The binder, an antibody Fv, covers an arginine-rich stretch of strand and loop on the bacterial RNA-binding protein KhpA, along with part of a neighbouring helix. All structures and binding outcomes here come from a predictive model, not from measurement.

Target sequence: MQRRDGQRPPQRPPRRERPPIDPDLAMNRLATLVRYIAGQLVDDPDAIQVRARRRGRAVILRLSVPHDQLGKVIGREGKIARAIRTMLGIAAVRQGVHASLTIDDQIDAQPTATS

Starting design: VH: QVQLKQSGAELMKPGASVKISCKATGYSLSRYAMEWVKQRPGHGLEWIGEIDLFFGILNYNEKFKGKATLTADTSSNTAYMQLSSLTSEDSAVYYCARGGYYYKGITQENYLDFWGQGTSVTVSS VL: DIQLTQSPASLSASVGETVTITCRASGNLYNDLAWYQQKQGKSPQLLVYNAKNLADGVPSRFSGSGSGTQYSLKINSLQPEDFGNYYCQHGGGYPSTFGGGTKLELK

Computed backbone of the complex, before any changes:
Amino acid sequence: MQRRDGQRPPQRPPRRERPPIDPDLAMNRLATLVRYIAGQLVDDPDAIQVRARRRGRAVILRLSVPHDQLGKVIGREGKIARAIRTMLGIAAVRQGVHASLTIDDQIDAQPTATS
Amino acid sequence: QVQLKQSGAELMKPGASVKISCKATGYSLSRYAMEWVKQRPGHGLEWIGEIDLFFGILNYNEKFKGKATLTADTSSNTAYMQLSSLTSEDSAVYYCARGGYYYKGITQENYLDFWGQGTSVTVSS
Amino acid sequence: DIQLTQSPASLSASVGETVTITCRASGNLYNDLAWYQQKQGKSPQLLVYNAKNLADGVPSRFSGSGSGTQYSLKINSLQPEDFGNYYCQHGGGYPSTFGGGTKLELK
């Protein structure tokens, strides 16, 4: 009945189809990856915002950094951003999802958890 | 207080187009997704699509691609859905509803926490 | 596409009774399931999100449960205002999907 590609630690021989991966877990893992990488590139990792949204197997991530740090994440001719997207793509395939990344300097005011 | 107010009922001829508005008050449309739902008399609820300006998302149920067009105007805090090439099968009540995800870190919660009052569209035969 | 099958489609009950409505999914929802109430002539209203969390202002006689592909909405000690239609929804899928509905009528 449960028929999805996924990463499960089976204790028995695999079934004909792999167990599904939790899409929210996949989204959280990808967001964590992006936060980690961006945190290594900017001066203050605590100033980063990583937001994620999912519908089905499509994960959309938004990385926002302070304006004066944007060049460190984009890189010359966009080389750093491409590398981040490549790593994200590889990780997304392993999680059974598709991912895209938007990088900007639109740091948001803190949204309320109850709104 | 969050409210979604939709435009009034529409009586339309086949082949025409209609544009339904959904004005949000009590929050910014740039911060939450707006989703659209169709309900025909005696039928259940059917998801049409969503517009999410925060993430730059515009998603349609495949059944409504080419039929529905979703837009939003942040200056008036109003979302719109246009239905084109109307037929009798488009006669229904249409709802806008706010996506209710909380931003606790990176966790997404998928539900519709506030709904508009509905807009009845009747397509004459 | 995830398909949701609600049962029963229609249910008659008396004030004071306890009823349970079920929602079965064609695939694992990972608790990403919501319940809505729609009274005659009104828009739907959120009752339960993430399978078991009550929305603000919803009476504690409502409760949600389930996991995987099987979910339930329970209404203890029915009140006159509880009669109407109930829908489950999986909002994390593409497309987002709703169950076919359950009409709860006064016996």

Numbering is sequential along each chain. Binder residues are labelled VH or VL, and unlabelled residues belong to the target.

At the start, VH E35, E50 and D52 form salt bridges in the R53/R55 patch, VL D32 pairs with R54, and VH R31 with D108. VH F54 and F55 lie against R51 and R62. Each round modifies the incumbent, the best design so far.

## Round 1

VH I57V/Q108Y with VL G91F is predicted to improve binding greatly. In CDR-H2, the shorter VH V57 keeps I60 but releases R53. In CDR-H3, VH Y108 packs on R53, giving up the glutamine's contact with M27 and its packing and hydrogen bond with R54. In CDR-L3, VL F91 trades the glycine's backbone hydrogen bond to R55 for packing on that residue and a backbone bond with G56.

The pose shifts, and VH N110 now bonds to the R54 backbone. Aromatic rings stack well on arginine, which may explain the gain, though no substitution is tested alone. This variant becomes the incumbent.

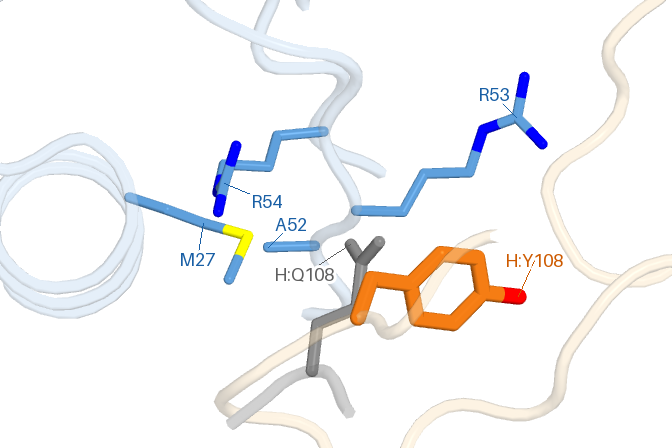
VH Q108Y beside M27, A52, R53 and R54, with the old side chain gray, the new one orange and target residues blue. Throughout, dashed lines are the polar contacts of just the one model drawn; the text counts only contacts that most of the models share.

## Round 2

Binding is predicted to improve with VH Y102L/N110D, both in CDR-H3. VH Y102 only grazed R51 and P111, and the leucine makes no lasting contact. VH D110 exchanges the asparagine's hydrogen bond to the R54 backbone for a salt bridge with R55. Another carboxylate plausibly suits this positive patch, although the leucine may also contribute. Both substitutions carry forward into the new incumbent.

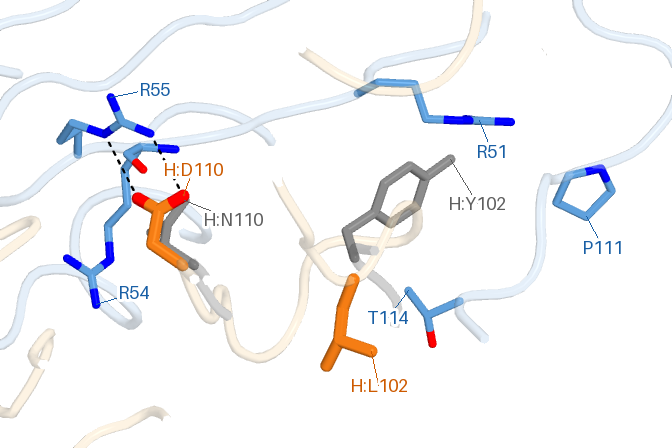
VH N110D and Y102L with R51, R54, R55 and P111.

## Round 3

VH Y32L/D110G is predicted to impair binding severely. The model cannot place the variant reliably, so its contacts are unknown. Glycine removes the carboxylate that paired with R55 and may loosen CDR-H3. VH Y32, in CDR-H1, had no stable target contact, but could support the loops. The incumbent stays.

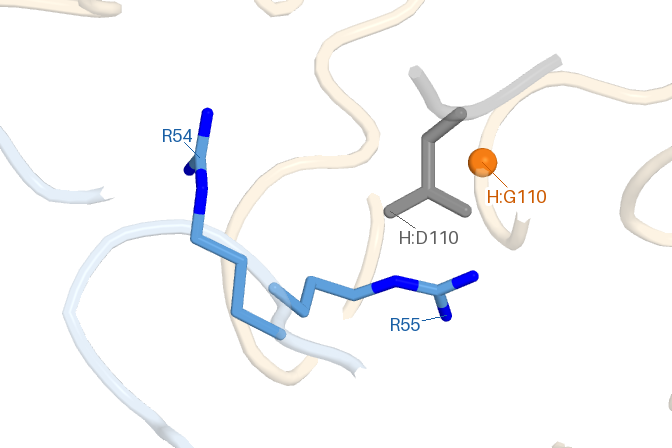
VH D110G near R54 and R55, with the variant laid onto the incumbent's pose.

## Round 4

Combining VH F55I with VL D32N is predicted to impair binding sharply, and no trustworthy pose emerges. VH F55 lay across R51, A52, R53, I60 and R62, with its backbone bonded to T102. A branched isoleucine probably cannot cover that broad surface. In CDR-L1, asparagine keeps the shape of VL D32 but lacks the charge that paired with R54. Neither substitution is kept.

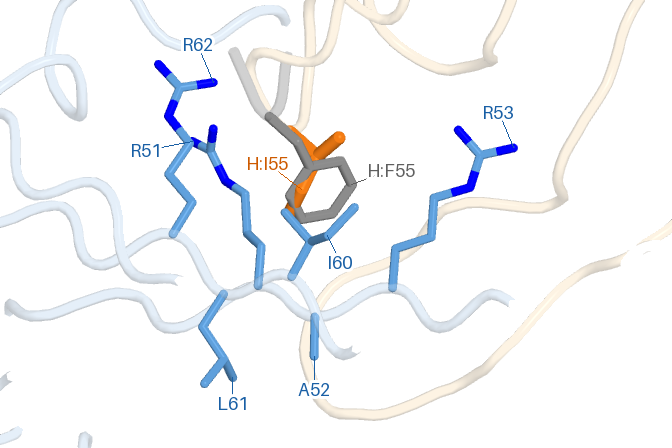
VH F55I among R51, A52, R53, I60 and R62.

## Round 5

For VH L102Y with VL Y30L/F91Y, the prediction is greatly impaired binding. VL L30 retains the tyrosine's packing on P23 and R57 and adds G56, while VH position 102 stays out of contact. VL Y91, however, loses the phenylalanine's hold on R55 and G56, perhaps because its hydroxyl fits poorly. The pose moves, separating VH F54 from R62 and breaking the VH F55 bond to T102. The incumbent is unchanged.

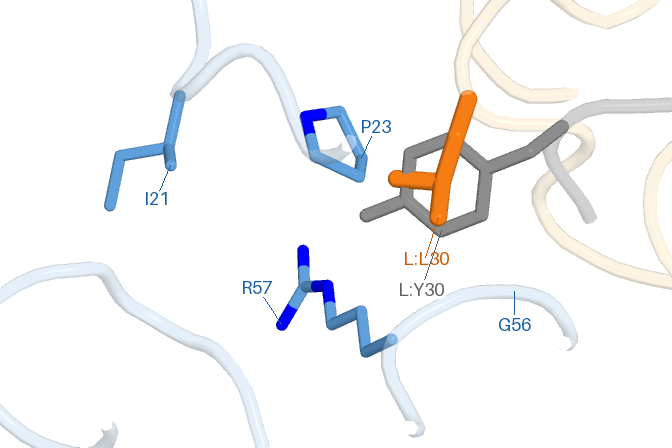
VL Y30L next to I21, P23, G56 and R57.

## Round 6

VH F54L/Y108V is predicted to impair binding. VH L54 still packs on R51 and bonds to R62 through its backbone, but no longer packs on R62. In the incumbent, VH Y108 reaches M27, R53 and R54 and makes a backbone bond to D24; valine keeps only R53. Smaller aliphatic side chains seem unable to span what the rings covered. The variant is set aside.

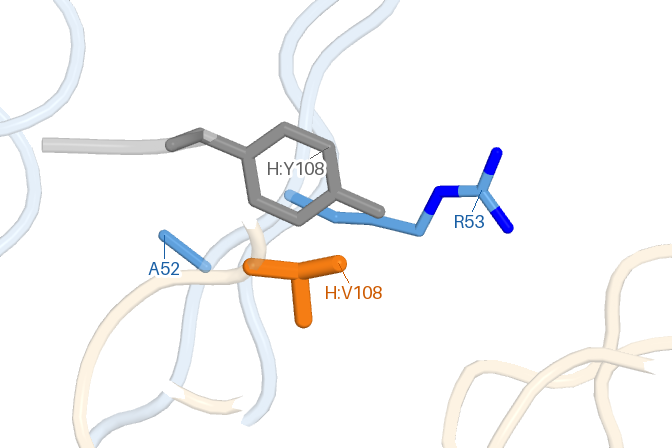
VH Y108V by A52 and R53, with the incumbent laid onto the new pose.

## Round 7

With VH D52K/Y103N/T107V, binding is predicted to be heavily impaired, and the pose is too uncertain to read. Lysine puts a positive charge where VH D52 paired with R53, making repulsion a likely cause. Asparagine also removes the VH Y103 ring that rested on R51, whereas VH T107 had only brushed D24. The incumbent stands.

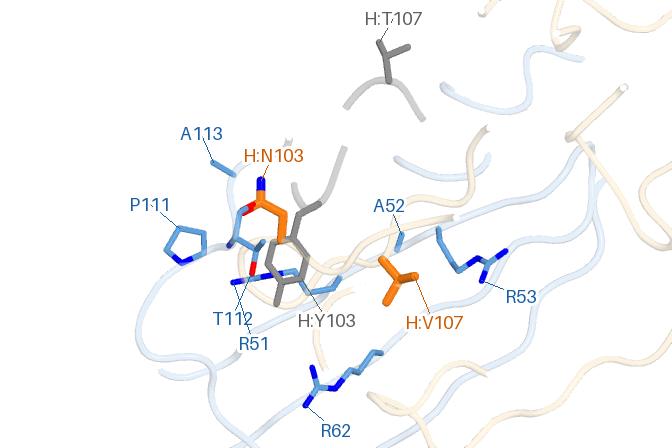
VH T107V and Y103N near R51, R53, R62 and P111, with the variant laid onto the incumbent's pose.

## Round 8

The model predicts that VH R31N with VL F91L impairs binding. In CDR-H1, VH N31 gives up the salt bridge to D108 and merely skims P111. VL L91 preserves both the packing on R55 and the backbone bond with G56, so a ring is not essential for those contacts. The lost charge pair is the more visible explanation, though the VH F55 bond to T102 also disappears. Nothing carries forward.

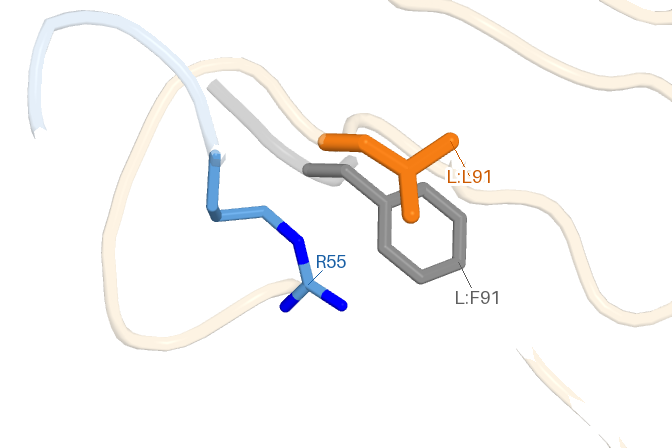
VL F91L against R55.

## Round 9

VH D52Q/D110L is predicted to impair binding. The aspartates paired with R53 and R55, respectively; the glutamine now only grazes R53, and the leucine R54. The binder resettles, with new backbone bonds from VH F54 to R51 and VH F55 to R62, but loses the T102 bond and VH V57's packing on I60. These rearrangements apparently cannot make up for the missing charges. The incumbent remains.

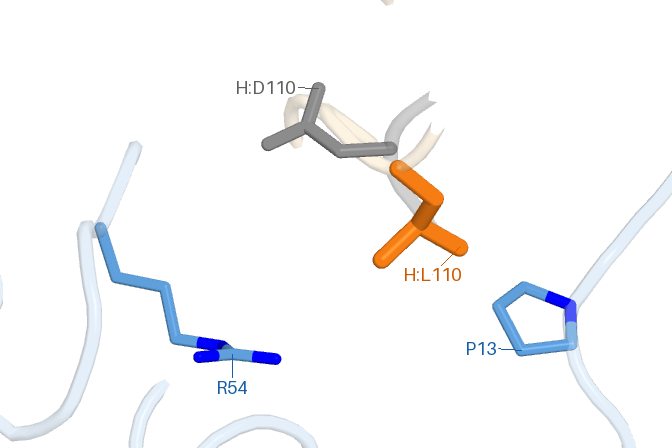
VH D110L near P13 and R54, with the incumbent laid onto the new pose.

## Round 10

A large impairment of binding is predicted for VH L102P with VL G93R/Y94S, which yields no dependable pose. In CDR-L3, serine cannot match the reach of VL Y94, which hydrogen-bonded to R53 and packed on R55 and A58. VL R93 adds bulk and positive charge where glycine lightly touched R55 and G56. Proline could also distort CDR-H3. All are discarded.

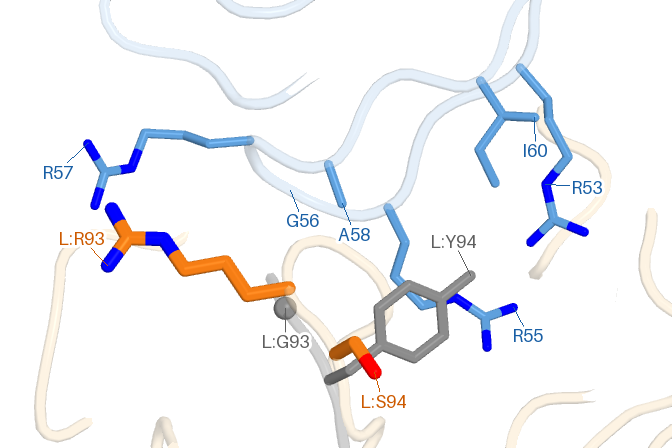
VL Y94S and G93R by R53, R55, G56 and A58, with the variant laid onto the incumbent's pose.

## Round 11

VH R31N/L102Y is predicted to impair binding greatly. The D108 salt bridge goes, and neither new side chain holds the target. In the shifted pose, VH F54 and F55 both stop packing on R62. As in round 5, restoring tyrosine at VH 102 accompanies a large loss, hinting at an indirect role for leucine that its contacts do not explain. The incumbent is retained.

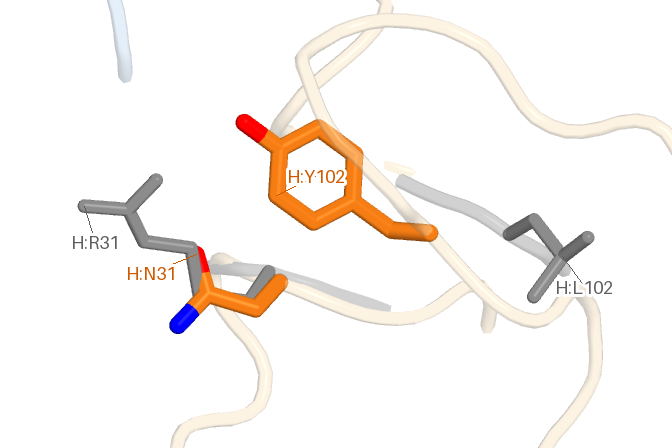
VH R31N and L102Y, with the incumbent laid onto the new pose and no target residue close enough to draw.

## Round 12

Pairing VH K104A with VL D32K is predicted to impair binding. VH position 104, in CDR-H3, goes from no stable contact to a glancing one with P111. VL K32 finds a salt bridge with D24, but sits close to R54, the aspartate's former partner and now a like charge. The pose shifts, and VH Y108 leaves M27. The new pairing probably compensates only in part, and the variant is dropped.

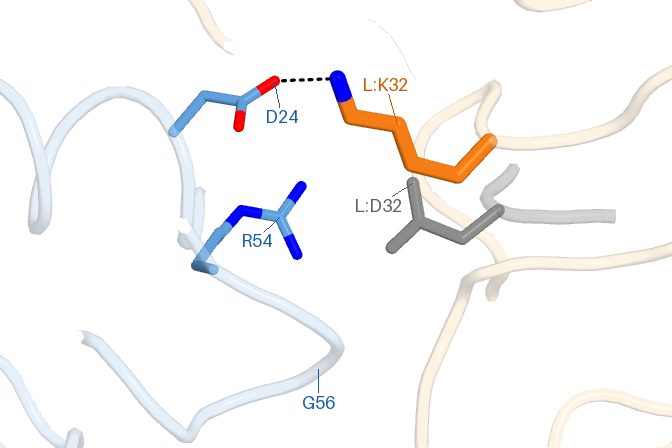
VL D32K with D24, R54 and G56.

## Round 13

VH L102V with VL D32A is predicted to impair binding markedly. Like the leucine, VH V102 makes no lasting contact. VL A32 loses the R54 salt bridge and gains nothing. The binder moves, and VH F54 comes away from R62. The missing acid may have steadied the pose, although an indirect effect of valine remains possible. The incumbent holds.

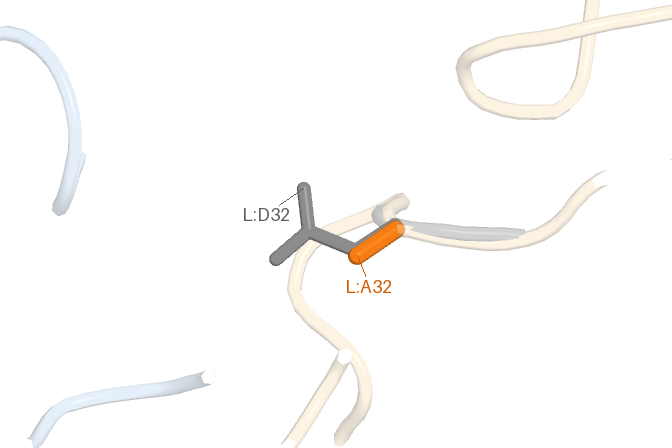
VL D32A, with the incumbent laid onto the new pose and no target residue near enough to draw.

## Round 14

VH I106H with VL G92D is predicted to impair binding strongly. In CDR-H3, VH H106 loses the isoleucine's backbone bond to N28 on the helix. In CDR-L3, VL G92 only skirted R55, G56 and R57, while the aspartate forms a salt bridge with R57 and bonds to its backbone. The contacts hardly explain so large a loss, and they show that an added salt bridge does not guarantee a better design. Neither substitution is adopted.

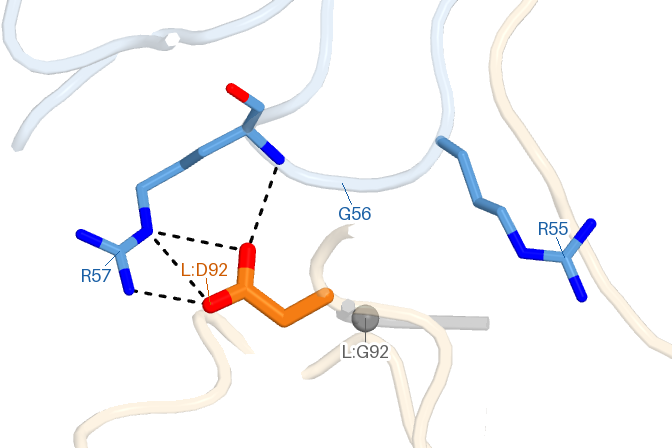
VL G92D alongside R55, G56 and R57.

## What this target wants

The best design comes from round 2 and carries VH I57V/Y102L/Q108Y/N110D and VL G91F. It is predicted to bind far better than the start, with moderate confidence in the modelled interface.

Final design: VH: QVQLKQSGAELMKPGASVKISCKATGYSLSRYAMEWVKQRPGHGLEWIGEIDLFFGVLNYNEKFKGKATLTADTSSNTAYMQLSSLTSEDSAVYYCARGGYLYKGITYEDYLDFWGQGTSVTVSS VL: DIQLTQSPASLSASVGETVTITCRASGNLYNDLAWYQQKQGKSPQLLVYNAKNLADGVPSRFSGSGSGTQYSLKINSLQPEDFGNYYCQHFGGYPSTFGGGTKLELK

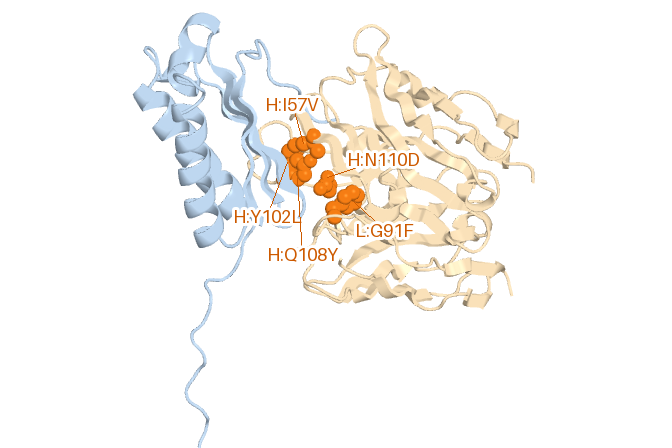
The whole final complex, with the target pale blue, the binder pale orange and side chains that differ from the start as orange spheres.

Because substitutions were always combined, the advice for each position is an inference. The predictions favor acids facing the central arginines: VH D52 for R53, VL D32 for R54 and VH D110 for R55, supported by the unvaried VH E35 and E50. VH R31 supplies the opposite charge for D108.

Around these pairs, they favor aromatic rings: VH F54, F55 and Y103 over the R51 side of the site, VH Y108 between the helix and the strand, and VL F91 and Y94 on R55. They also favor keeping VH I106 by N28, the glycines at VL 92 and 93, and VH L102 despite its lack of direct contact.

The changes to avoid are neutralizing or reversing the paired charges, shrinking the contacting rings, and adding a hydroxyl at VL 91.